# Reading a Sulfur Carrier's Surface: Lecture Notes on a Nanobody Interface

A phenylalanine sits on a strand of this target's surface, its broad, oily ring within reach of a binder. Around it lie other greasy side chains, and around those a scatter of charged ones. The target is the molybdopterin synthase sulfur carrier subunit from a Rhodospirillaceae bacterium, a small protein that carries sulfur for the synthesis of the molybdenum cofactor. The binder is a nanobody, a single antibody domain that meets its target mainly through three loops, CDR1, CDR2 and CDR3.

Target sequence: MIKPKVRVVLANSLSRQYTGGKTDFEIEATRVRDILKALQGMFPGIREHLEEETAVSIDGMIYDDAYLQEVTASAEVFFIPKLDAG

Starting nanobody: QVQLVESGGGLVQAGGSLTLSCVASGRTSSIILMGWFRQAPGKEREFVAAISLISGRANYADSVKGRFTISRDDAKNTVYLQMNSLKPEETAVYYCAALSLDGDRVSRGGYHYWGQGTQVTVSS

Backbone model:
């Protein structure tokens, strides 16, 4: 099955820390976990940070725990650092 | 660093229409997403609609699809919410919100910047 391609965007602080400044990615995925796996393969260490320290926007809706959340073709997925204490 | 100002709220009869506006000012160049949320008394703030400033793609909560339209005017740093066929249960304070690539930490709700809100009251 061909997975849809989704647009993935990292907040600038994440891209500076892990990707050398690249913020935009096109990734084949049906769930956020597929995105995390692909990013980890490209940038070791990023997956744990994304899982623990970020919230995820999928088409404008914000998810604090998005691991199994589905994504569709042409979805825009943003990873955003979140506050530690509420 | 970014200020959002909503306008266009008011009193309208059920079945009526309103257009909300949200003007962004300040350091707006890195804003990538703008959206609308609403909060009725005693309820949690809920997502209504958002538009990507990268692609122009709009997304809506299921409860408003087909009745609400979000749009943008990049020259004015303004996002609009056209609300048609309004129902009494849509009475709420409507908040504009924005997400920035340069925002390092989000407050509650996941967006970096929030307006003060505009009241929409739909009478039966």
């Amino acid at each position: 099955m061909i997975k849809p391609k989704v647009r993935v965007v990292l907040a600038n602080s994440l891209s500076r820390q892990y990707t050398g400044g690249k913020t935009d990615f096109e990734i084949e995925a049906t769930r956020v976990r597929d995105i995390l796996k692909a990013l980890q393969g490209m940038f070791p260490g990023i997956r744990e940070h994304l899982e623990e320290e970020t919230a995820v926007s999928i088409d404008g809706m914000i998810y604090d725990d998005a691991y199994l959340q589905e994504v569709t073709a042409s979805a825009e997925v943003f990873f955003i650092p979140k506050l530690d204490a509420g | 660093q970014v200020q959002l100002v909503e306008s266009g709220g008011g009193l309208v009869q059920a079945g009526g229409s309103l257009t909300l506006s949200c003007v962004a000012s300040g350091r707006t160049s890195s804003i990538i997403l703008m959206g609308w949320f609403r909060q009725a008394p005693g309820k949690e703030r809920e997502f209504v609609a958002a538009i990507s400033l990268i692609s122009g793609r709009a997304n809506y909560a299921d409860s408003v699809k087909g009745r609400f339209t979000i749009s943008r005017d990049d020259a004015k740093n303004t996002v609009y919410l056209q609300m048609n066929s309004l129902k009494p249960e849509e009475t709420a304070v409507y908040y504009c919100a924005a997400l920035s690539l340069d925002g390092d930490r989000v407050s509650r709700g996941g967006y970096h910047y929030w307006g003060q809100g505009t009241q929409v009251t739909v009478s039966s």

Residues are numbered sequentially along each chain as shown, not by an antibody scheme. All the structures and binding outcomes below were computed; none was measured.

The phenylalanine is the target's F78. In the starting model, I32 and L33 of the binder's CDR1 rested against it. CDR2 worked the polar edge: S52 and S55 hydrogen bonded to the target's E76, R57 to the backbone of S74, and I54 leaned on the target's R7. CDR3 covered the most ground. Its L99 met the target's I80, L101 met V9, D102 hydrogen bonded to N12, V106 lay over I80 and K82, and Y111 reached I62 and the backbone of G60.

Each trial changed one or two binder residues in the parent, meaning the best design so far. A mutation was carried forward only if its predicted binding beat the parent's. Try to guess each outcome from the chemistry before reading on.

## Trial 1: V to I at position 106

The mutation replaced V106, in the binder's CDR3, with isoleucine. It was predicted to be helpful, and I106 became part of the new parent. The valine had packed against the target's I80 and K82, while its backbone hydrogen bonded with the backbone of P81. Isoleucine kept all of this and added a backbone hydrogen bond with L83. A likely reason is size: isoleucine carries one more carbon than valine, so it can cover more of a greasy surface.

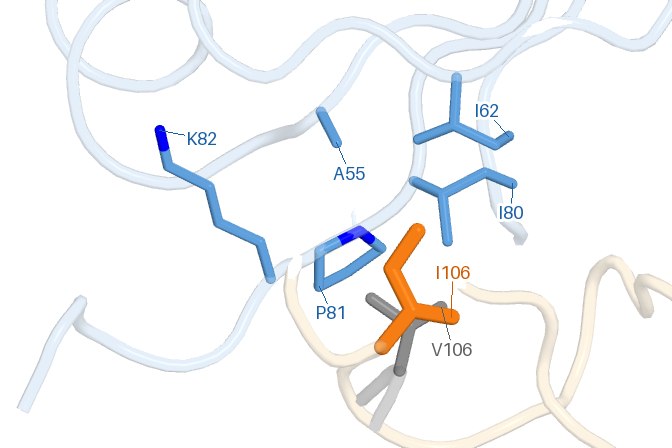
V to I at position 106, with the old side chain gray, the new one orange and the target's I62, I80, P81 and K82 among the residues in blue. Dashes in these pictures mark polar contacts in a single prediction; some don't hold up in repeat predictions, and the text doesn't count them.

## Trial 2: I to P at position 106

The same CDR3 position was changed again, now to proline. Computed binding went down by a large margin, and the parent kept I106. The isoleucine's packing on the target's I80 and K82 disappeared, as did the backbone hydrogen bonds with P81 and L83, leaving only faint contact. The neighboring R105 also let go of P81 and K82. Proline's ring restricts the backbone and limits its hydrogen bonding, which probably suits this strand-like pairing badly.

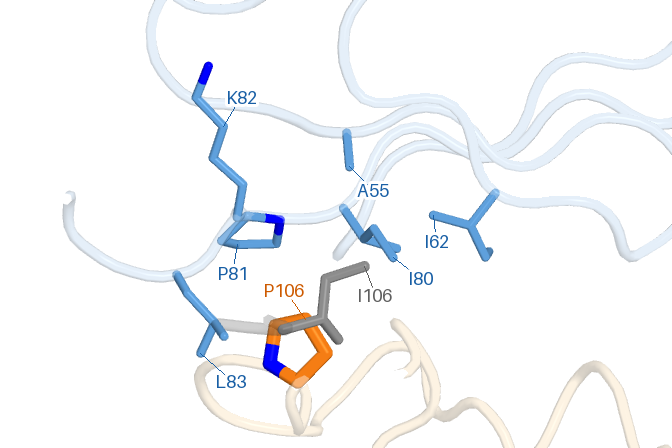
I to P at position 106, shown near the target's I80, P81, K82 and L83.

## Trial 3: Y to T at position 111

Y111 lies near the end of CDR3. Its change to threonine was predicted to be severely damaging, so the tyrosine stayed. In the parent, its side chain hydrogen bonded to the backbone of the target's G60 and its ring packed on I62. The threonine variant gave no reliable placement at the interface, so no new contacts can be read from it. Threonine keeps a hydroxyl but has no aromatic ring, and the loss of that large surface may be what mattered.

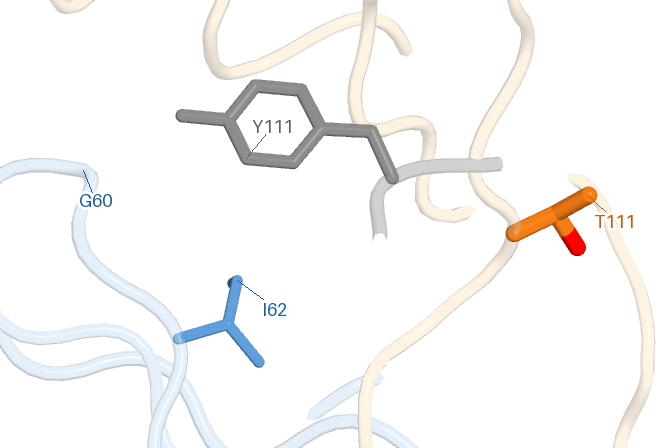
Y to T at position 111, with the variant laid onto the earlier design's pose beside the target's G60 and I62.

## Trial 4: D to Y at position 104

D104, in the middle of CDR3, had only grazed the target's P81. Changing it to tyrosine was predicted to be harmful, though not drastically so, and the aspartate was kept. The new residue gained plenty: packing on the target's S13 and D84, a hydrogen bond to R16, and a backbone pairing with D84. Meanwhile, the binder's R105 lost its packing on P81, K82 and L83. The likeliest reading is that the bulky ring took up its new position at its neighbor's expense.

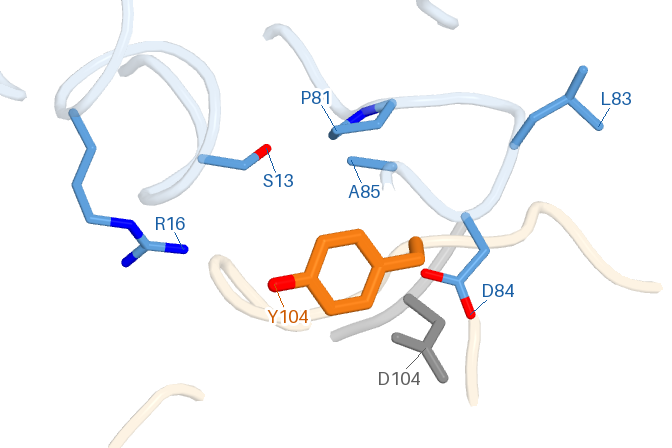
D to Y at position 104, shown with the target's S13, R16, P81, L83 and D84.

## Trial 5: I to V at position 106 and G to M at position 110

Two CDR3 mutations were made together, and the pair was predicted to be harmful; the parent was unchanged. V106 still packed on the target's I80 and kept its backbone hydrogen bonds with P81 and L83, but it no longer packed on K82. M110 brushed I62 as lightly as the glycine had. Elsewhere, R57 picked up a hydrogen bond to the backbone of S74, and Y111 packed on G60. The smaller valine may have cost some greasy contact, but the pair cannot show how much of the loss belonged to methionine.

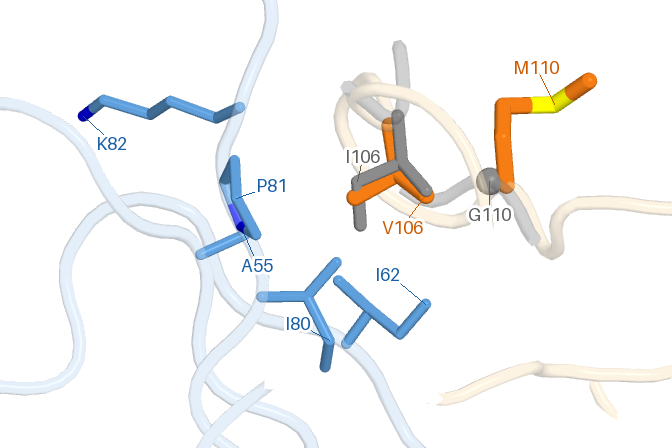
I to V at position 106 and G to M at position 110, near the target's I62, I80, P81 and K82.

## Trial 6: L to M at position 101 and I to Q at position 106

This CDR3 pair sent computed binding sharply down, and neither mutation was kept. M101 in fact gained contacts, reaching the target's N12 and T23 as well as V9 while keeping its backbone pairing with N12. Q106 kept its packing on I80 but lost K82 and the backbone hydrogen bonds with P81 and L83, and R105 lost P81 and K82. A polar glutamine on a greasy patch is the more probable source of trouble, although methionine was never tested apart from it.

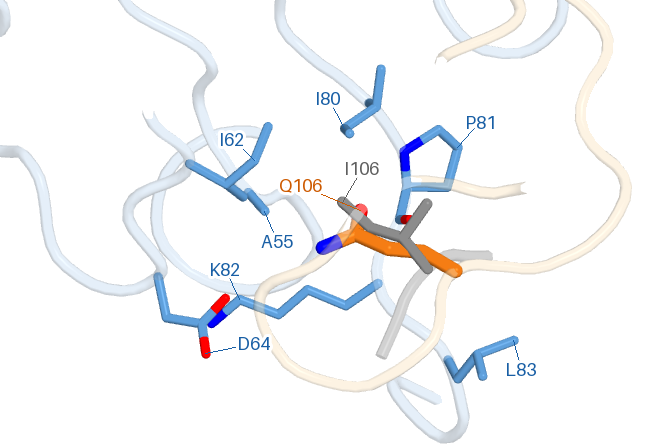
I to Q at position 106, shown with the target's I62, D64, I80, P81, K82 and L83.

## Trial 7: H to L at position 112

H112 sits at the far end of CDR3, where it only grazed the target's I80. Leucine here was predicted to be badly damaging, and the histidine remained. The variant's side chain had no dependable position against the target. Leucine is greasy, as is I80, so a simple matching of like with like would not have foreseen this. So slight a contact does not explain so large a loss.

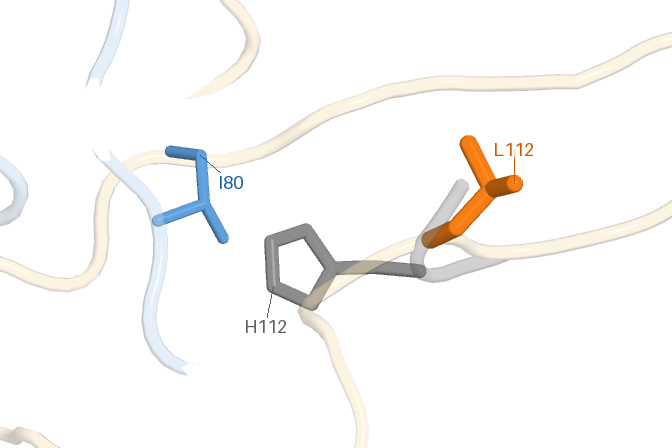
H to L at position 112, with the variant laid onto the earlier design's pose beside the target's I80.

## Trial 8: L to E at position 99

L99, at the start of CDR3, packed on the target's I80. Its replacement by glutamate was predicted to be very harmful, and the parent kept its leucine. The glutamate could not be placed reliably, so the packing on I80 was gone with nothing seen to replace it. The probable reason is charge: glutamate is costly to strip of water, and greasy neighbors such as I80 offer it nothing in return.

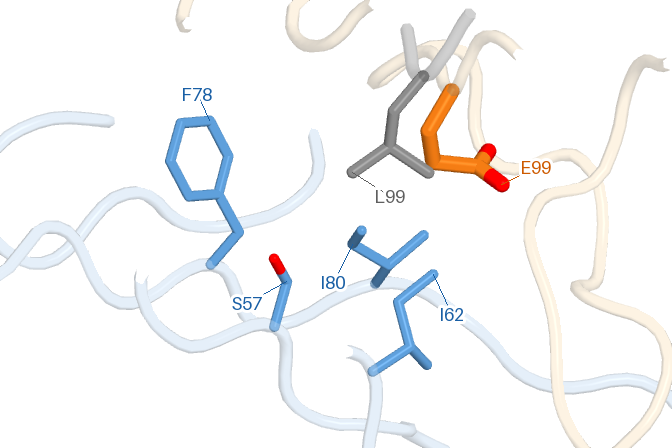
L to E at position 99, near the target's S57, I62, F78 and I80.

## Trial 9: N to R at position 59 and S to V at position 107

N59 of CDR2 packed on the target's D59, which happens to share its number. S107 of CDR3 lightly touched L83. Together the mutations sent computed binding far down, and both were dropped. Yet R59 kept its packing on D59 and added a salt bridge, while V107 touched L83 as faintly as before. The contacts therefore do not explain the loss, and the pair does not reveal which mutation caused it. A new salt bridge in a model is no guarantee of better predicted binding.

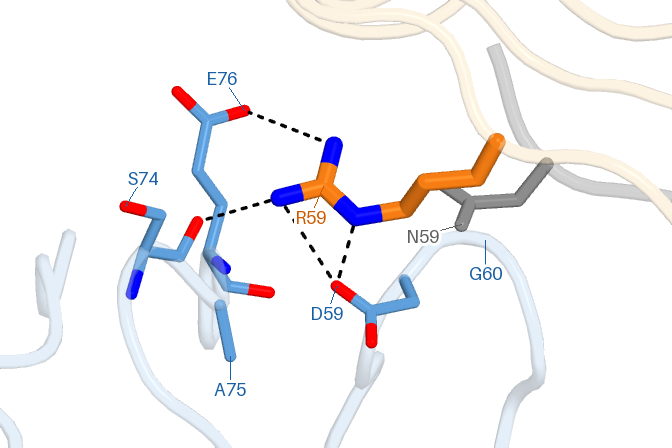
N to R at position 59, shown with the target's D59, G60, S74, A75 and E76.

## Trial 10: L to S at position 33 and L to K at position 99

Two leucines were replaced by polar residues, one in CDR1 and one in CDR3. Computed binding fell steeply, and the parent kept both leucines. L33 had packed on the target's G60 and F78, and L99 on I80; neither replacement settled into a trustworthy position. Small, polar serine and charged lysine are both poor matches for greasy surfaces, which fits the loss. Their separate shares are unknown, but at position 99 lysine brought the opposite charge to glutamate and fared no better.

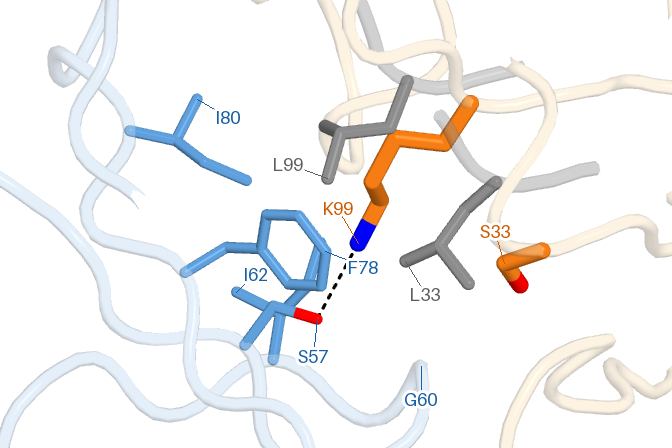
L to S at position 33 and L to K at position 99, near the target's G60, I62, F78 and I80.

## Trial 11: N to G at position 59 and Y to N at position 111

One mutation fell in CDR2 and the other in CDR3. The pair was predicted to be strongly damaging, and neither was carried forward. N59 had packed on the target's D59, while Y111 had packed on I62 and hydrogen bonded to the backbone of G60. Neither new residue could be placed with any certainty. Asparagine is polar but lacks a ring, so its failure agrees with that of threonine at position 111, though glycine at 59 may have contributed.

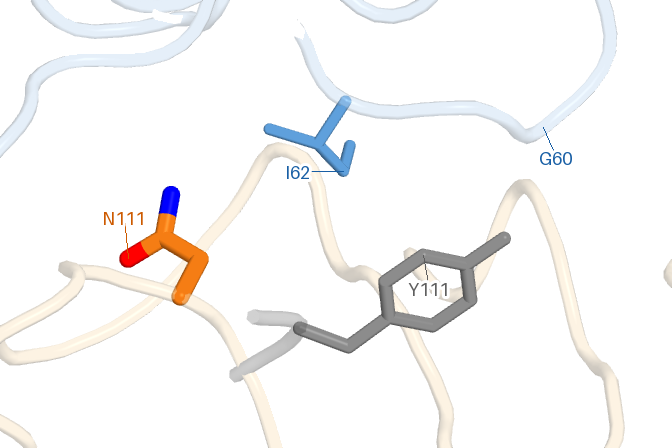
Y to N at position 111, with the variant laid onto the earlier design's pose beside the target's G60 and I62.

## Trial 12: R to S at position 108

R108, in CDR3, made only slight contact with the target's D64. Serine in its place was predicted to be harmless: computed binding hardly moved, so the parent kept its arginine. S108 formed a hydrogen bond to D64. Perhaps that bond roughly offset the loss of arginine's positive charge near an acidic residue.

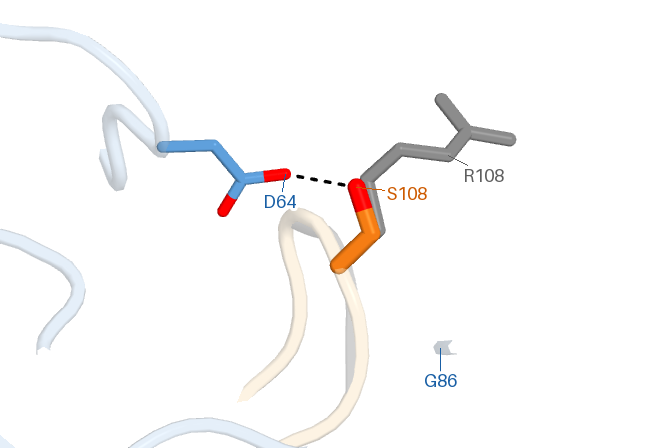
R to S at position 108, shown with the target's D64 and G86.

## Trial 13: I to T at position 54 and R to K at position 57

Both mutations lay in CDR2. As a pair they were predicted to be tolerated, leaving computed binding about where it was, and neither was adopted. I54 had packed on the target's F78; T54 hydrogen bonded to R7 instead. R57 had only skimmed S74, whereas K57 formed a salt bridge with D59 and hydrogen bonded to the backbone of S74. The new polar contacts may have paid for the lost greasy one, but no more than that.

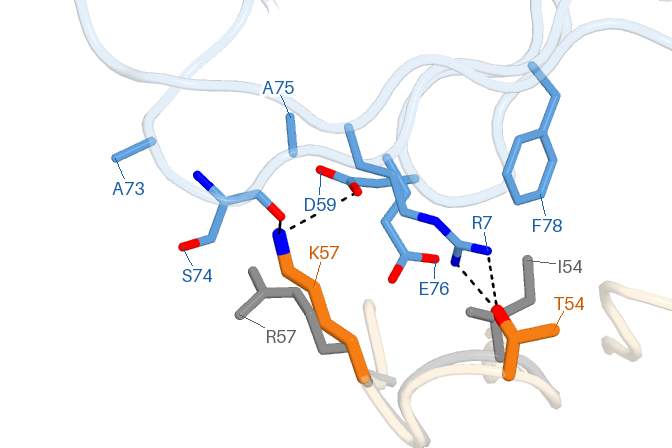
I to T at position 54 and R to K at position 57, near the target's R7, D59, S74, E76 and F78.

## Trial 14: I to P at position 106 and R to V at position 108

Proline returned to position 106, this time with valine at 108. Computed binding dropped heavily, and the parent stood. P106 packed on the target's L83 but lost I80, K82 and the backbone hydrogen bonds with P81 and L83. V108 had no lasting contact, and R105 lost P81 and L83, while R57 gained a hydrogen bond to the backbone of S74. Proline alone had already been predicted to do great harm here, so valine need not have added any.

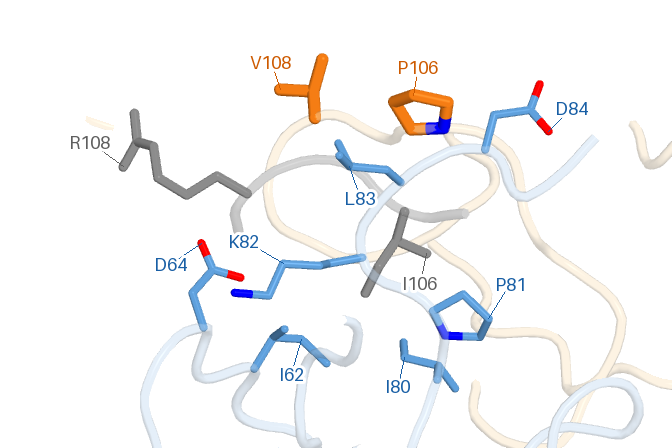
I to P at position 106 and R to V at position 108, near the target's D64, I80, P81, K82 and L83.

## Trial 15: R to Q at position 57 and R to H at position 108

Two arginines were replaced, one in CDR2 and one in CDR3. The pair was predicted to be advantageous, and both Q57 and H108 entered the new parent. Each arginine had made only slight contact, with the target's S74 and D64 respectively. Q57 hydrogen bonded to the backbone of S74, and H108 both hydrogen bonded to D64 and packed on it. Polar side chains that fit their partners more closely may explain the gain, but the two mutations were not separated.

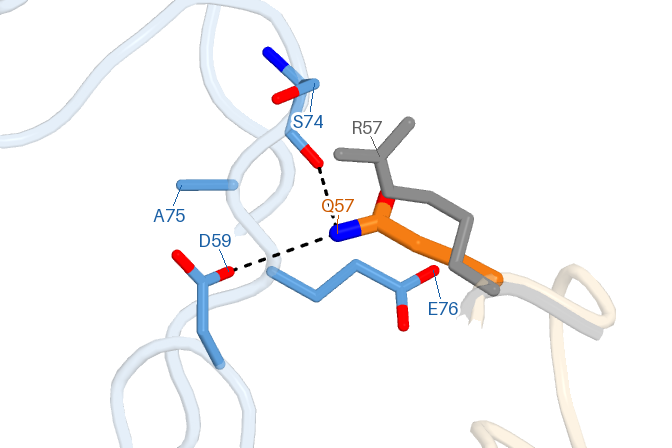
R to Q at position 57, shown with the target's D59, S74, A75 and E76.

## Trial 16: H to Q at position 112

At the end of CDR3, H112 was changed to glutamine. The prediction was strongly harmful, and the histidine stayed. Q112 grazed the target's I80 just as the histidine had, so the contacts again offer no explanation. Greasy leucine and polar glutamine both failed here, so greasiness alone cannot be the issue; the histidine may matter to the shape of the loop, but that is a guess.

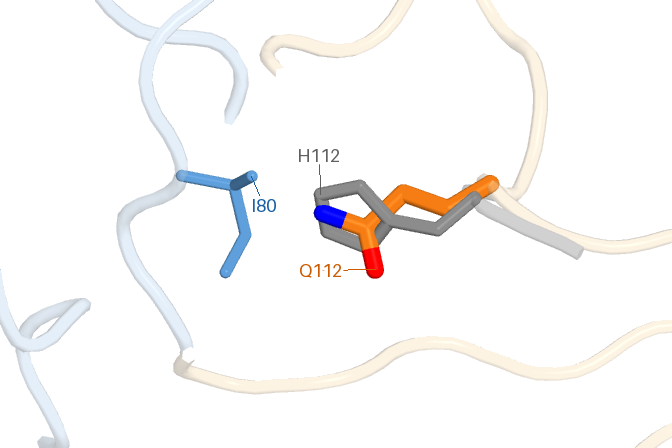
H to Q at position 112, beside the target's I80.

## Trial 17: I to V at position 106 and S to D at position 107

These neighboring CDR3 mutations were together predicted to be very damaging, and the parent did not change. I106 had packed on the target's A55, I62, I80 and K82; V106 kept only K82, along with the backbone hydrogen bonds to P81 and L83. D107 touched L83 as lightly as the serine had, and I54 in CDR2 lost its packing on R7. Valine's smaller side chain fits the lost contacts, but the aspartate's new charge may also have contributed.

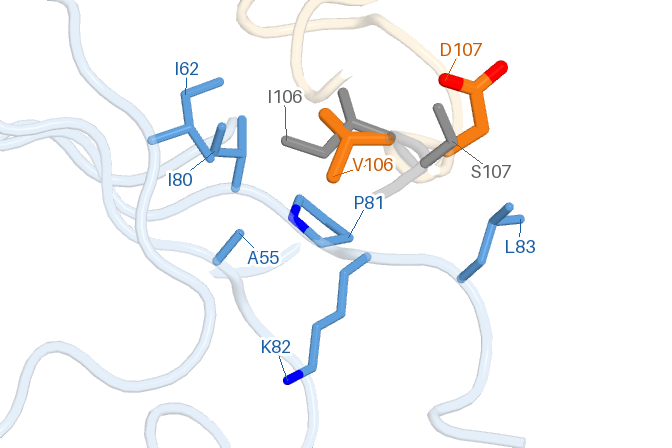
I to V at position 106 and S to D at position 107, near the target's A55, I62, I80, K82 and L83.

## Trial 18: I to V at position 32 and I to L at position 54

One greasy residue replaced another at two places, in CDR1 and CDR2. The pair was predicted to be helpful, and V32 and L54 joined the parent. V32 packed on the target's F78 as the isoleucine had, and L54 kept both R7 and F78. The gains appeared elsewhere: L101 packed on A11, and Y111 on G60. A subtle improvement in fit is plausible, but the contacts at the mutated positions do not show one, and the credit cannot be divided.

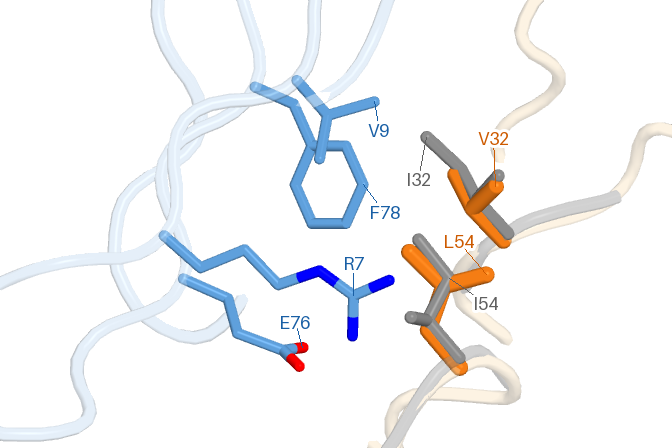
I to V at position 32 and I to L at position 54, near the target's R7, V9, E76 and F78.

## The final design

The last parent was the overall best, with predicted binding far better than the start's. It differed by five mutations: I to V at 32, I to L at 54, R to Q at 57, V to I at 106 and R to H at 108.

Final nanobody: QVQLVESGGGLVQAGGSLTLSCVASGRTSSIVLMGWFRQAPGKEREFVAAISLLSGQANYADSVKGRFTISRDDAKNTVYLQMNSLKPEETAVYYCAALSLDGDRISHGGYHYWGQGTQVTVSS

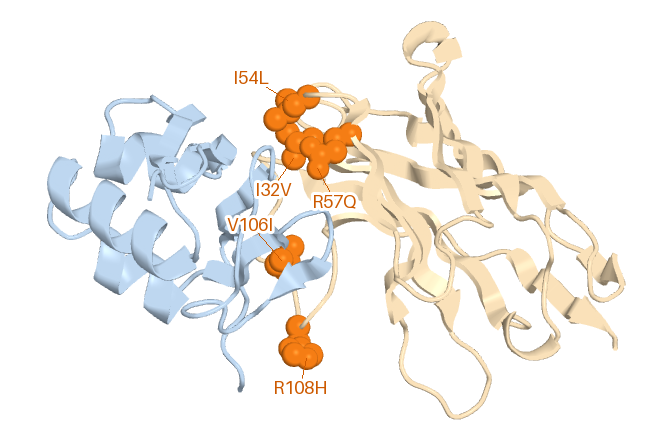
The whole final complex, with the target pale blue, the binder pale orange and the side chains that differ from the start as orange spheres.

## What this target wants from a binder

The predictions favor a greasy center. Position 106 is the clearest case: isoleucine, lying over the target's A55, I62, I80 and K82, was preferred to valine, and proline was strongly disfavored. Glutamine also did badly there, though only alongside another mutation. Position 99 wants leucine against I80, since neither charge was accepted, the positive one having been tried only in a pair. Around F78, greasy side chains at 32, 33 and 54 fit the predictions, although threonine at 54 was tolerated in a pair.

Position 111 wants tyrosine, which joins a ring against I62 to a hydrogen bond with the backbone of G60. Smaller replacements lost heavily, asparagine again only in a pair. Position 112 should stay histidine, for reasons the contacts do not reveal.

At the rim, modest polar groups suit the target. Histidine at 108 facing D64 and glutamine at 57 facing the backbone of S74 were favored together, while serine at 108 was merely harmless. Serines at 52 and 55 facing E76, and D102 facing N12, held in the final model but were never varied.

What to avoid, on these predictions, is charge at 99, proline at 106, and bulk at 104 that displaces R105. Positions 59 and 107 remain unsettled, because their mutations were tried only in pairs. The broader lesson is that a new contact is not always a gain: several variants added hydrogen bonds or a salt bridge and were still predicted to bind no better, or much worse.